Biochemist: The target is a DNA-binding response regulator from Mucilaginibacter: MNKHIVIIEDDQEILDLLTESLSRGGYRVTPLRHIRTFEELIDLAPDAYIIDELLPVINGHIICMILKSKPQTKNTPVLLISGDHRLEHVASLCEADDYLHKPFDAYHELPERLRSLIGSTEIVNDGNA

The starting design is a 63-residue minibinder: MEEEVELTEADRRYIRRQMERIARNFDIESPEELEEIREILERIRRREKREERRRRRRARRRR

Co-folded model of the target and the binder:
Amino acid sequence: MNKHIVIIEDDQEILDLLTESLSRGGYRVTPLRHIRTFEELIDLAPDAYIIDELLPVINGHIICMILKSKPQTKNTPVLLISGDHRLEHVASLCEADDYLHKPFDAYHELPERLRSLIGSTEIVNDGNA
Amino acid sequence: MEEEVELTEADRRYIRRQMERIARNFDIESPEELEEIREILERIRRREKREERRRRRRARRRR
């Protein structure tokens, strides 16, 4: 029923904002500040990933390419986010499905991009205003 | 098919450093997983170099 979104973002304030906004949009959200294995990320099997490009250990576009290399996740949409103006270029190198430059409207712009990525006929915005 | 692009020694050093950071901070489940990650890093780097070459060729011809 509710689409599942995994968010990888090391800034807790940003992660909380994105989680709140998408939960209000009717998504089930798994927020991650850290990952310990790539298998745990793959095993979550969400309907889409949102990945910050600038993470402490590994850049988000590398995580994106790992996900695109696995049968389980190669067809799962990945939205790359960053404040870096080179984001479009980086997204093209890793086969990201879309990208958003920070800052963006978490309550309107972000849910609309996810709807486009996942498919509009299966998104349910039940009870969120 | 993608164009073959040679990785320089600087590229290989960069990839080695990334591999060391990944191995230090992630629980890599097998040597095979680590090798797959290295191949991905090489592929990303080759794509970047091919795109740079194409941009240079287009800029030169457009004149």

Where do they meet?

Structural biologist: The binder's first helix and the following loop lie against target I35, R36, F38, V57 and I58. Its second helix runs across target H61, I62, M65 and I66 toward L93 and E95. Every structure and binding effect here is computed, not measured.

Biochemist: The first candidate has D to G at position 27 and R to A at position 50. Will it bind worse?

Structural biologist: Yes, worse, by prediction. Loop residue D27 makes a salt bridge and a backbone hydrogen bond with target R36, and glycine keeps neither. Position 50 has no steady contact either way, so I suspect the loop edit, though the two aren't separated. The starting design remains the current lead.

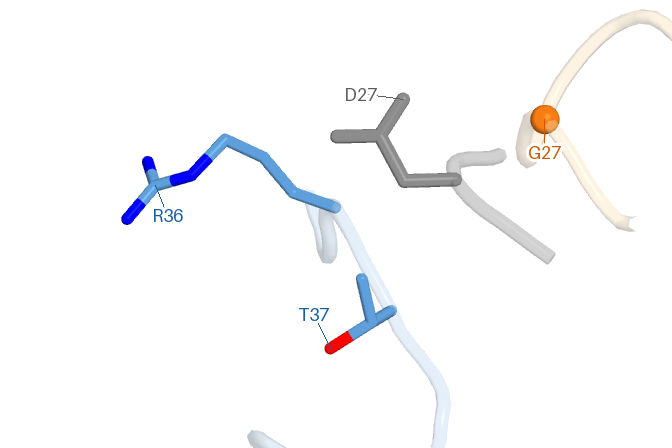
D to G at position 27 beside target R36 and T37, with the old side chain gray, the new orange and target residues blue. Each close-up shows one of several predicted models, with close polar atoms joined by dashes; a bond that most other predictions lack is treated as absent in the text.

Biochemist: Would L to Y at position 41 leave binding unaffected?

Structural biologist: No, predicted binding rises. Like leucine, this second-helix tyrosine rests on target I62. Nearby, binder I37 gains target I66, I40 gains I62, and I44 trades I62 for L93. The larger ring may seat the helix better. This becomes the current lead.

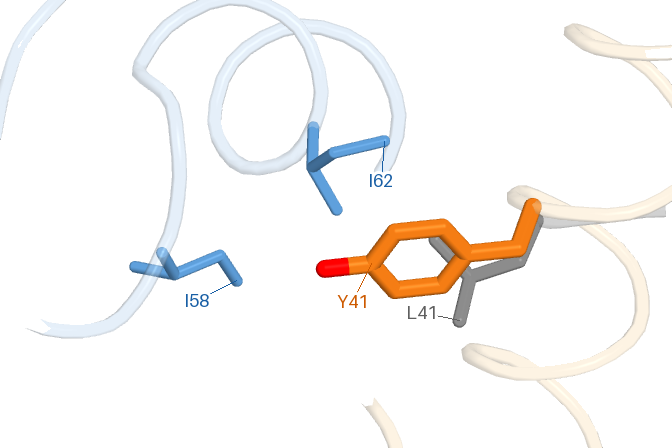
L to Y at position 41, with target I58 and I62.

Biochemist: Would I to M at position 40 with E to N at position 51 help or hurt?

Structural biologist: Hurt badly, in the prediction. Methionine keeps isoleucine's contacts with target I62, M65 and I66, but N51 loses glutamate's hydrogen bond to target H89. Hydrogen bonds form elsewhere, while binder D27 loses its backbone bond to target R36. Either edit could be responsible.

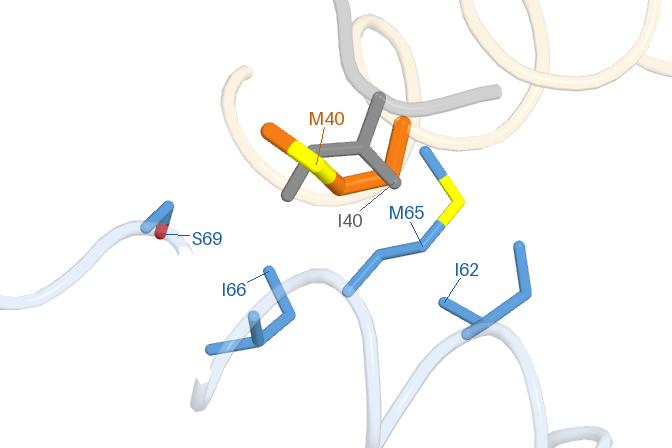
I to M at position 40, with target I62, M65, I66 and S69.

Biochemist: Is a candidate with I to A at position 37 and E to N at position 48 going to bind worse?

Structural biologist: Yes, far worse by prediction, with no reliable placement on the target. In the current lead, I37 touches target F38 and I66, and E48 lies against target L93. Shortening both plausibly removes support at separate points along the second helix.

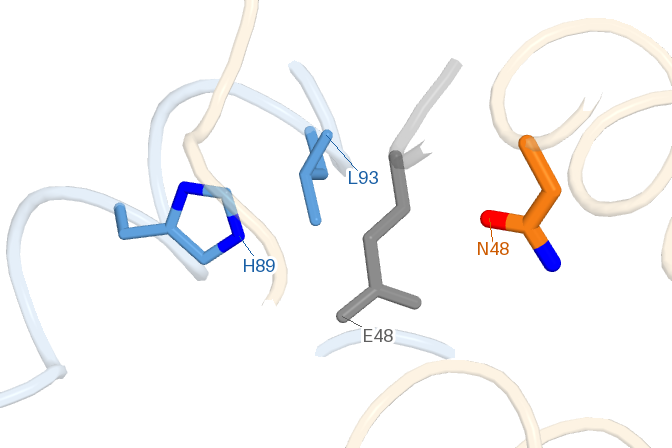
E to N at position 48, overlaid on the earlier pose, with target H89 and L93.

Biochemist: Is binding unaffected by E to R at position 51?

Structural biologist: Yes, essentially, as modelled. The hydrogen bond to target H89 gives way to one with S92, and arginine lies against target S92 and L93. New contacts seem to offset the old despite the charge reversal. The current lead keeps E51.

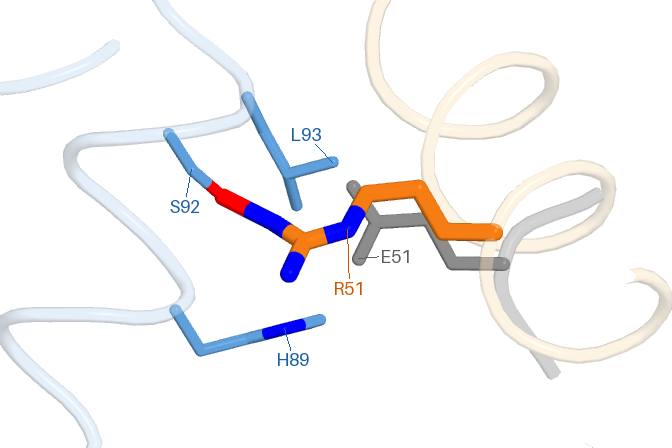
E to R at position 51, with target H89, S92 and L93.

Biochemist: Do Q to R at position 18 and I to V at position 44 help or hurt?

Structural biologist: They're predicted to hurt greatly. Position 18, in the first helix, only grazes the target with either residue. Valine at 44 keeps target M65 and L93 but loses H61. That suggests an underfilled patch, though the arginine may contribute.

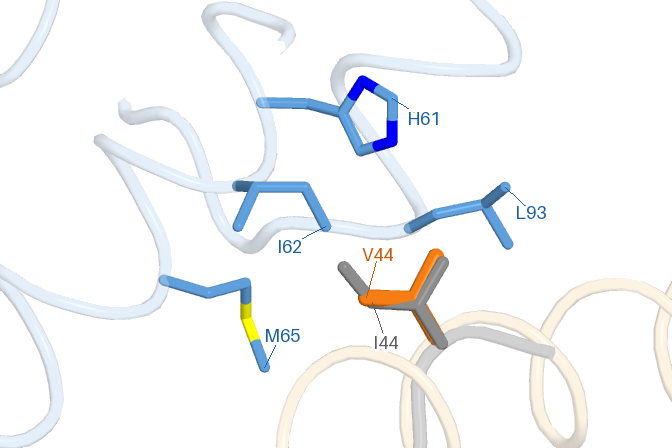
I to V at position 44, with target H61, I62, M65 and L93.

Biochemist: Will F to Y at position 26 with Y to W at position 41 bind worse?

Structural biologist: Yes, much worse is the prediction, and the pose is uncertain. Loop residue F26 nestles among target I35, R36, F38, V57 and I58, where a hydroxyl could be costly to bury. Tryptophan might also be too bulky against target I62. I can't tell which matters more.

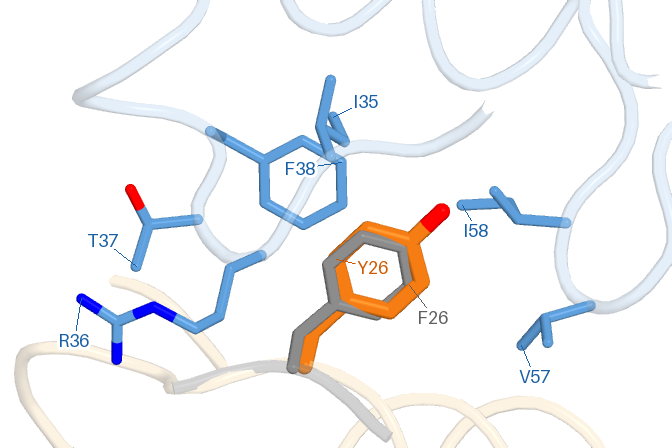
F to Y at position 26, with target I35, R36, T37, F38, V57 and I58.

Biochemist: Would R to L at position 21 leave binding as it is?

Structural biologist: Yes, the computed binding is about equal. R21, in the first helix, hydrogen-bonds to the backbone of target P56 and leans on V57. Leucine merely brushes V57, so those contacts appear dispensable. R21 stays.

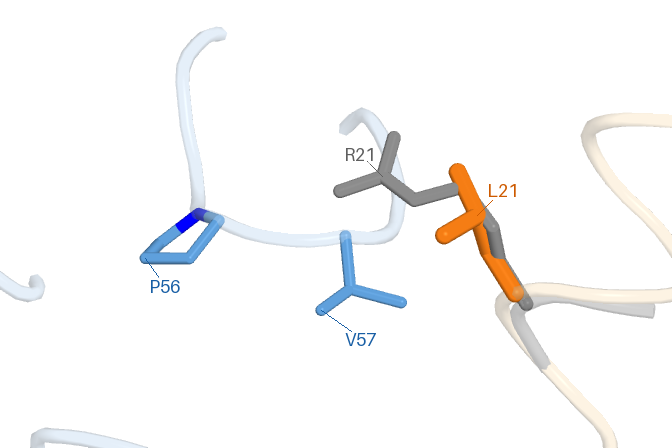
R to L at position 21, with target P56 and V57.

Biochemist: Does F to A at position 26, alone, help or hurt?

Structural biologist: It hurts severely in the model, leaving no dependable pose. A methyl group can't fill the ring's space among target I35, F38, V57 and I58, so I infer that F26 is a hydrophobic anchor.

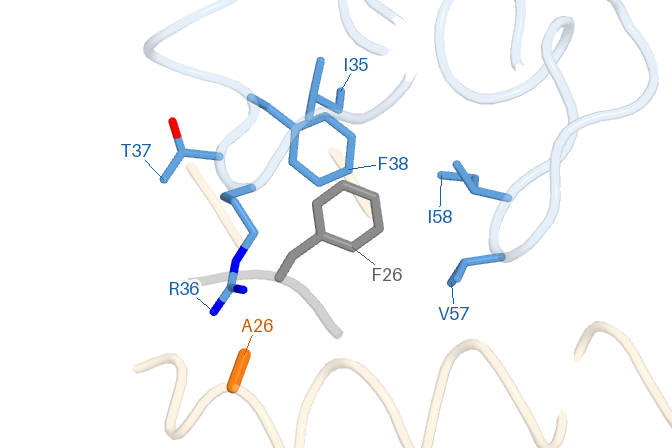
F to A at position 26, overlaid on the earlier pose, with target I35, R36, T37, F38, V57 and I58.

Biochemist: Will the candidate with N to Q at position 25 bind worse?

Structural biologist: Yes, it's predicted to be far worse. Both amides sit against target V57 at the end of the binder's first helix, so the contacts don't explain the drop.

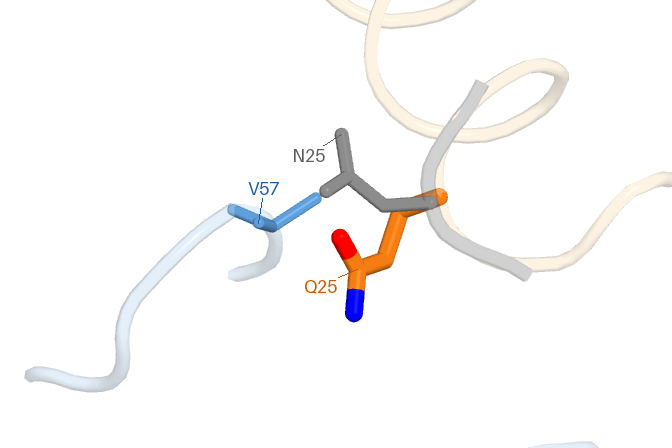
N to Q at position 25, with target V57.

Biochemist: Is binding unchanged by Q to H at position 18 with Y to K at position 41?

Structural biologist: No, expected binding falls sharply, and the binder finds no trustworthy position. Q18 only skims target V57, whereas Y41 covers target I62. A charge on that hydrophobic surface is the likelier cause, but it isn't isolated.

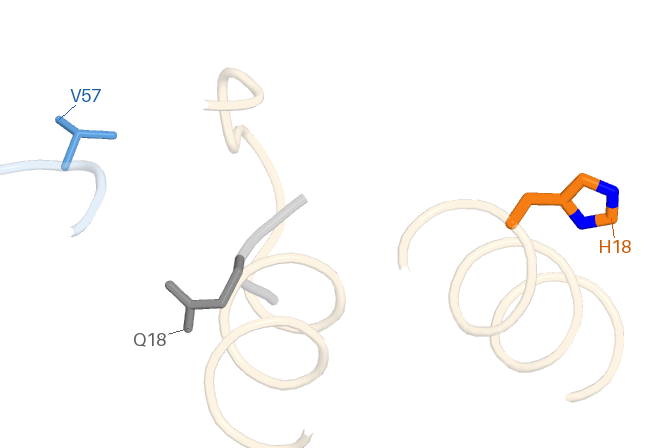
Q to H at position 18, overlaid on the earlier pose, with target V57.

Biochemist: Would R to D at position 21 help or hurt?

Structural biologist: Neither, really, by prediction. Aspartate loses the bond to target P56 and scarcely reaches V57. With positive, nonpolar and negative residues faring alike, this position seems tolerant. The current lead is unchanged.

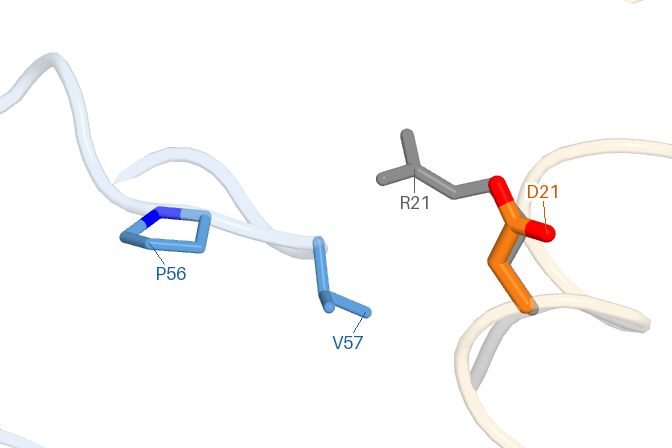
R to D at position 21, with target P56 and V57.

Biochemist: Is N to G at position 25 going to weaken binding?

Structural biologist: Yes, greatly, as computed. Glycine makes only glancing contact with target I35 and V57, and the binder shifts, with its I37 losing target I66 and its I40 losing I62. A side chain here may steady the pose, though glutamine shows that touching V57 isn't enough.

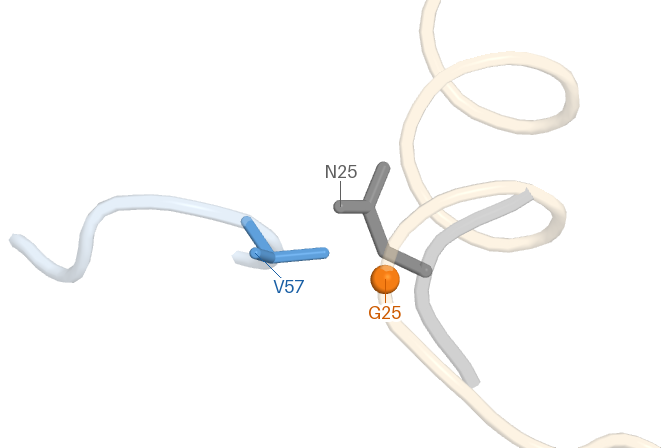
N to G at position 25, with target V57.

Biochemist: Would R to T at position 47 leave binding unaffected?

Structural biologist: No, predicted binding drops steeply. From the second helix, R47 forms a salt bridge with target E95, hydrogen-bonds to the backbone of target L93 and lies against that residue. Threonine keeps only the packing, so the long, charged reach probably matters.

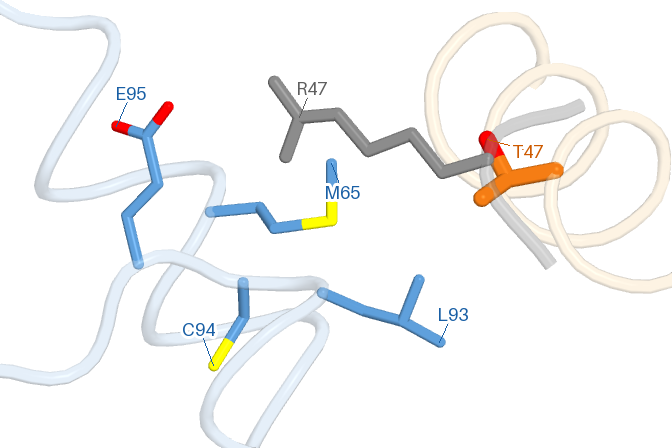
R to T at position 47, with target M65, L93, C94 and E95.

Biochemist: Do F to S at position 26 and R to A at position 47 help or hurt?

Structural biologist: The modelled harm is large, and no convincing pose emerges. Both the ring beside target F38 and the charge that reaches target E95 are gone. That fits the single edits at these positions, without dividing the blame.

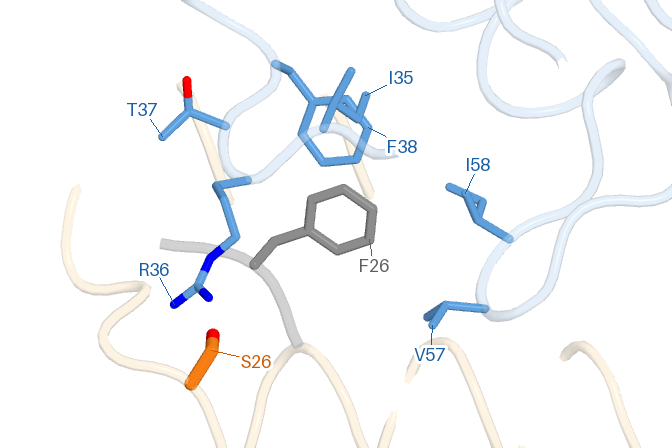
F to S at position 26, overlaid on the earlier pose, with target I35, R36, T37, F38, V57 and I58.

Biochemist: Will R to L at position 47 bind worse?

Structural biologist: Yes, worse in the prediction, though less so than threonine. Leucine makes neither polar bond and hardly meets target L93. Its greater preference for helices might soften the loss, but hydrophobicity doesn't seem to replace arginine's bonds.

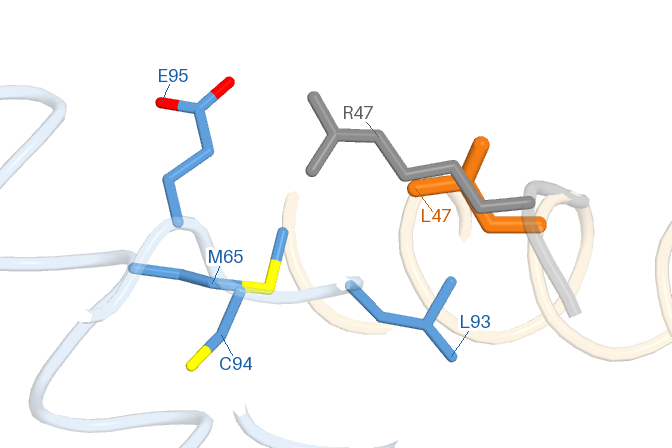
R to L at position 47, with target M65, L93, C94 and E95.

Biochemist: Is binding unaffected by N to H at position 25 with I to F at position 44?

Structural biologist: No, it's predicted to rise. Histidine keeps the contact with target V57. Phenylalanine retains target H61, M65 and L93 and also reaches C94, although binder I37 loses target I66. Fuller packing at 44 is a plausible reason, but neither edit is tested alone. Both enter the current lead.

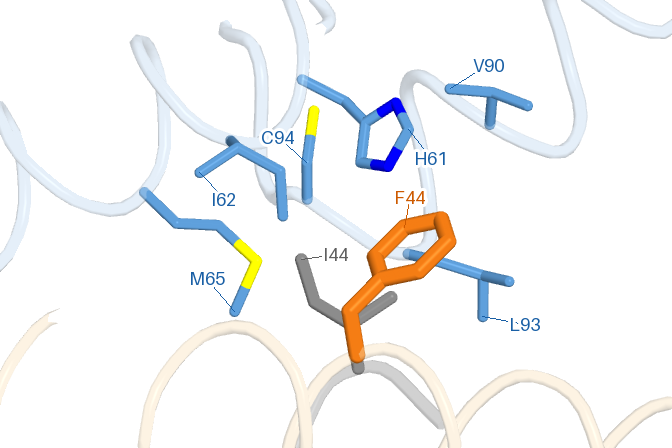
I to F at position 44, with target H61, I62, M65, V90, L93 and C94.

Biochemist: From there, would F to T at position 44 help or hurt?

Structural biologist: Hurt a great deal, by prediction. Threonine keeps only target M65, losing H61, L93 and C94, and binder R43 also loses target M65. As with valine, a small side chain seems to leave this patch underfilled. F44 stays.

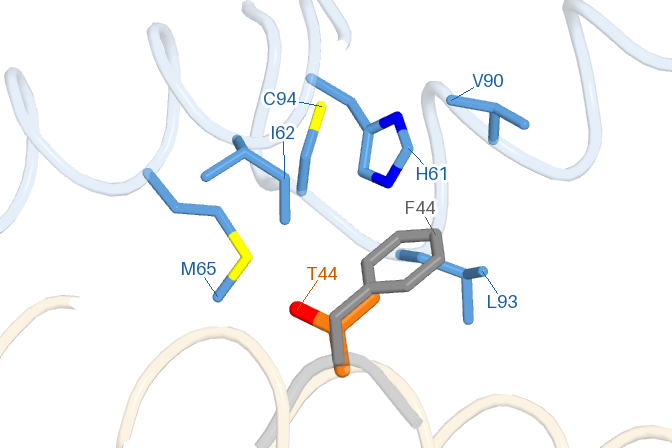
F to T at position 44, with target H61, I62, M65, V90, L93 and C94.

Biochemist: Which design is best overall?

Structural biologist: The one with L to Y at position 41, N to H at position 25 and I to F at position 44: MEEEVELTEADRRYIRRQMERIARHFDIESPEELEEIREIYERFRRREKREERRRRRRARRRR

It's predicted to bind far better than the start, with a confidently modelled interface.

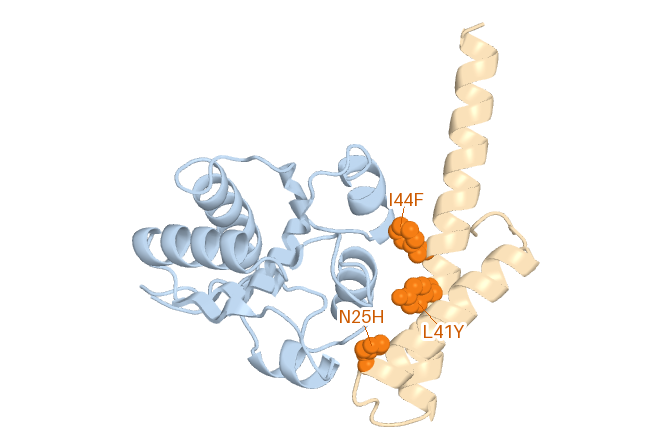
The final complex, target pale blue and binder pale orange, with side chains that differ from the start as orange spheres.

Biochemist: So what does this target want from a binder?

Structural biologist: The predictions favor hydrophobic packing flanked by polar contacts. They favor binder F26 in the pocket around target F38 and I58, Y41 on target I62, and a large nonpolar residue such as F44 across target H61, M65, L93 and C94. Binder R47 supplies the reach and charge for target E95 and the L93 backbone. Binder I37 and I40 on the hydrophobic face, and D27 beside target R36, look worth keeping, though the evidence comes from paired edits.

Binder position 25, against target V57, is selective: asparagine serves, as does histidine alongside F44, but glutamine and glycine are disfavored. Position 21 is tolerant, and 51 accepts glutamate or arginine. The predictions argue against small residues at 26 or 44, against losing arginine at 47 and, less certainly, against tyrosine at 26 and lysine or tryptophan at 41.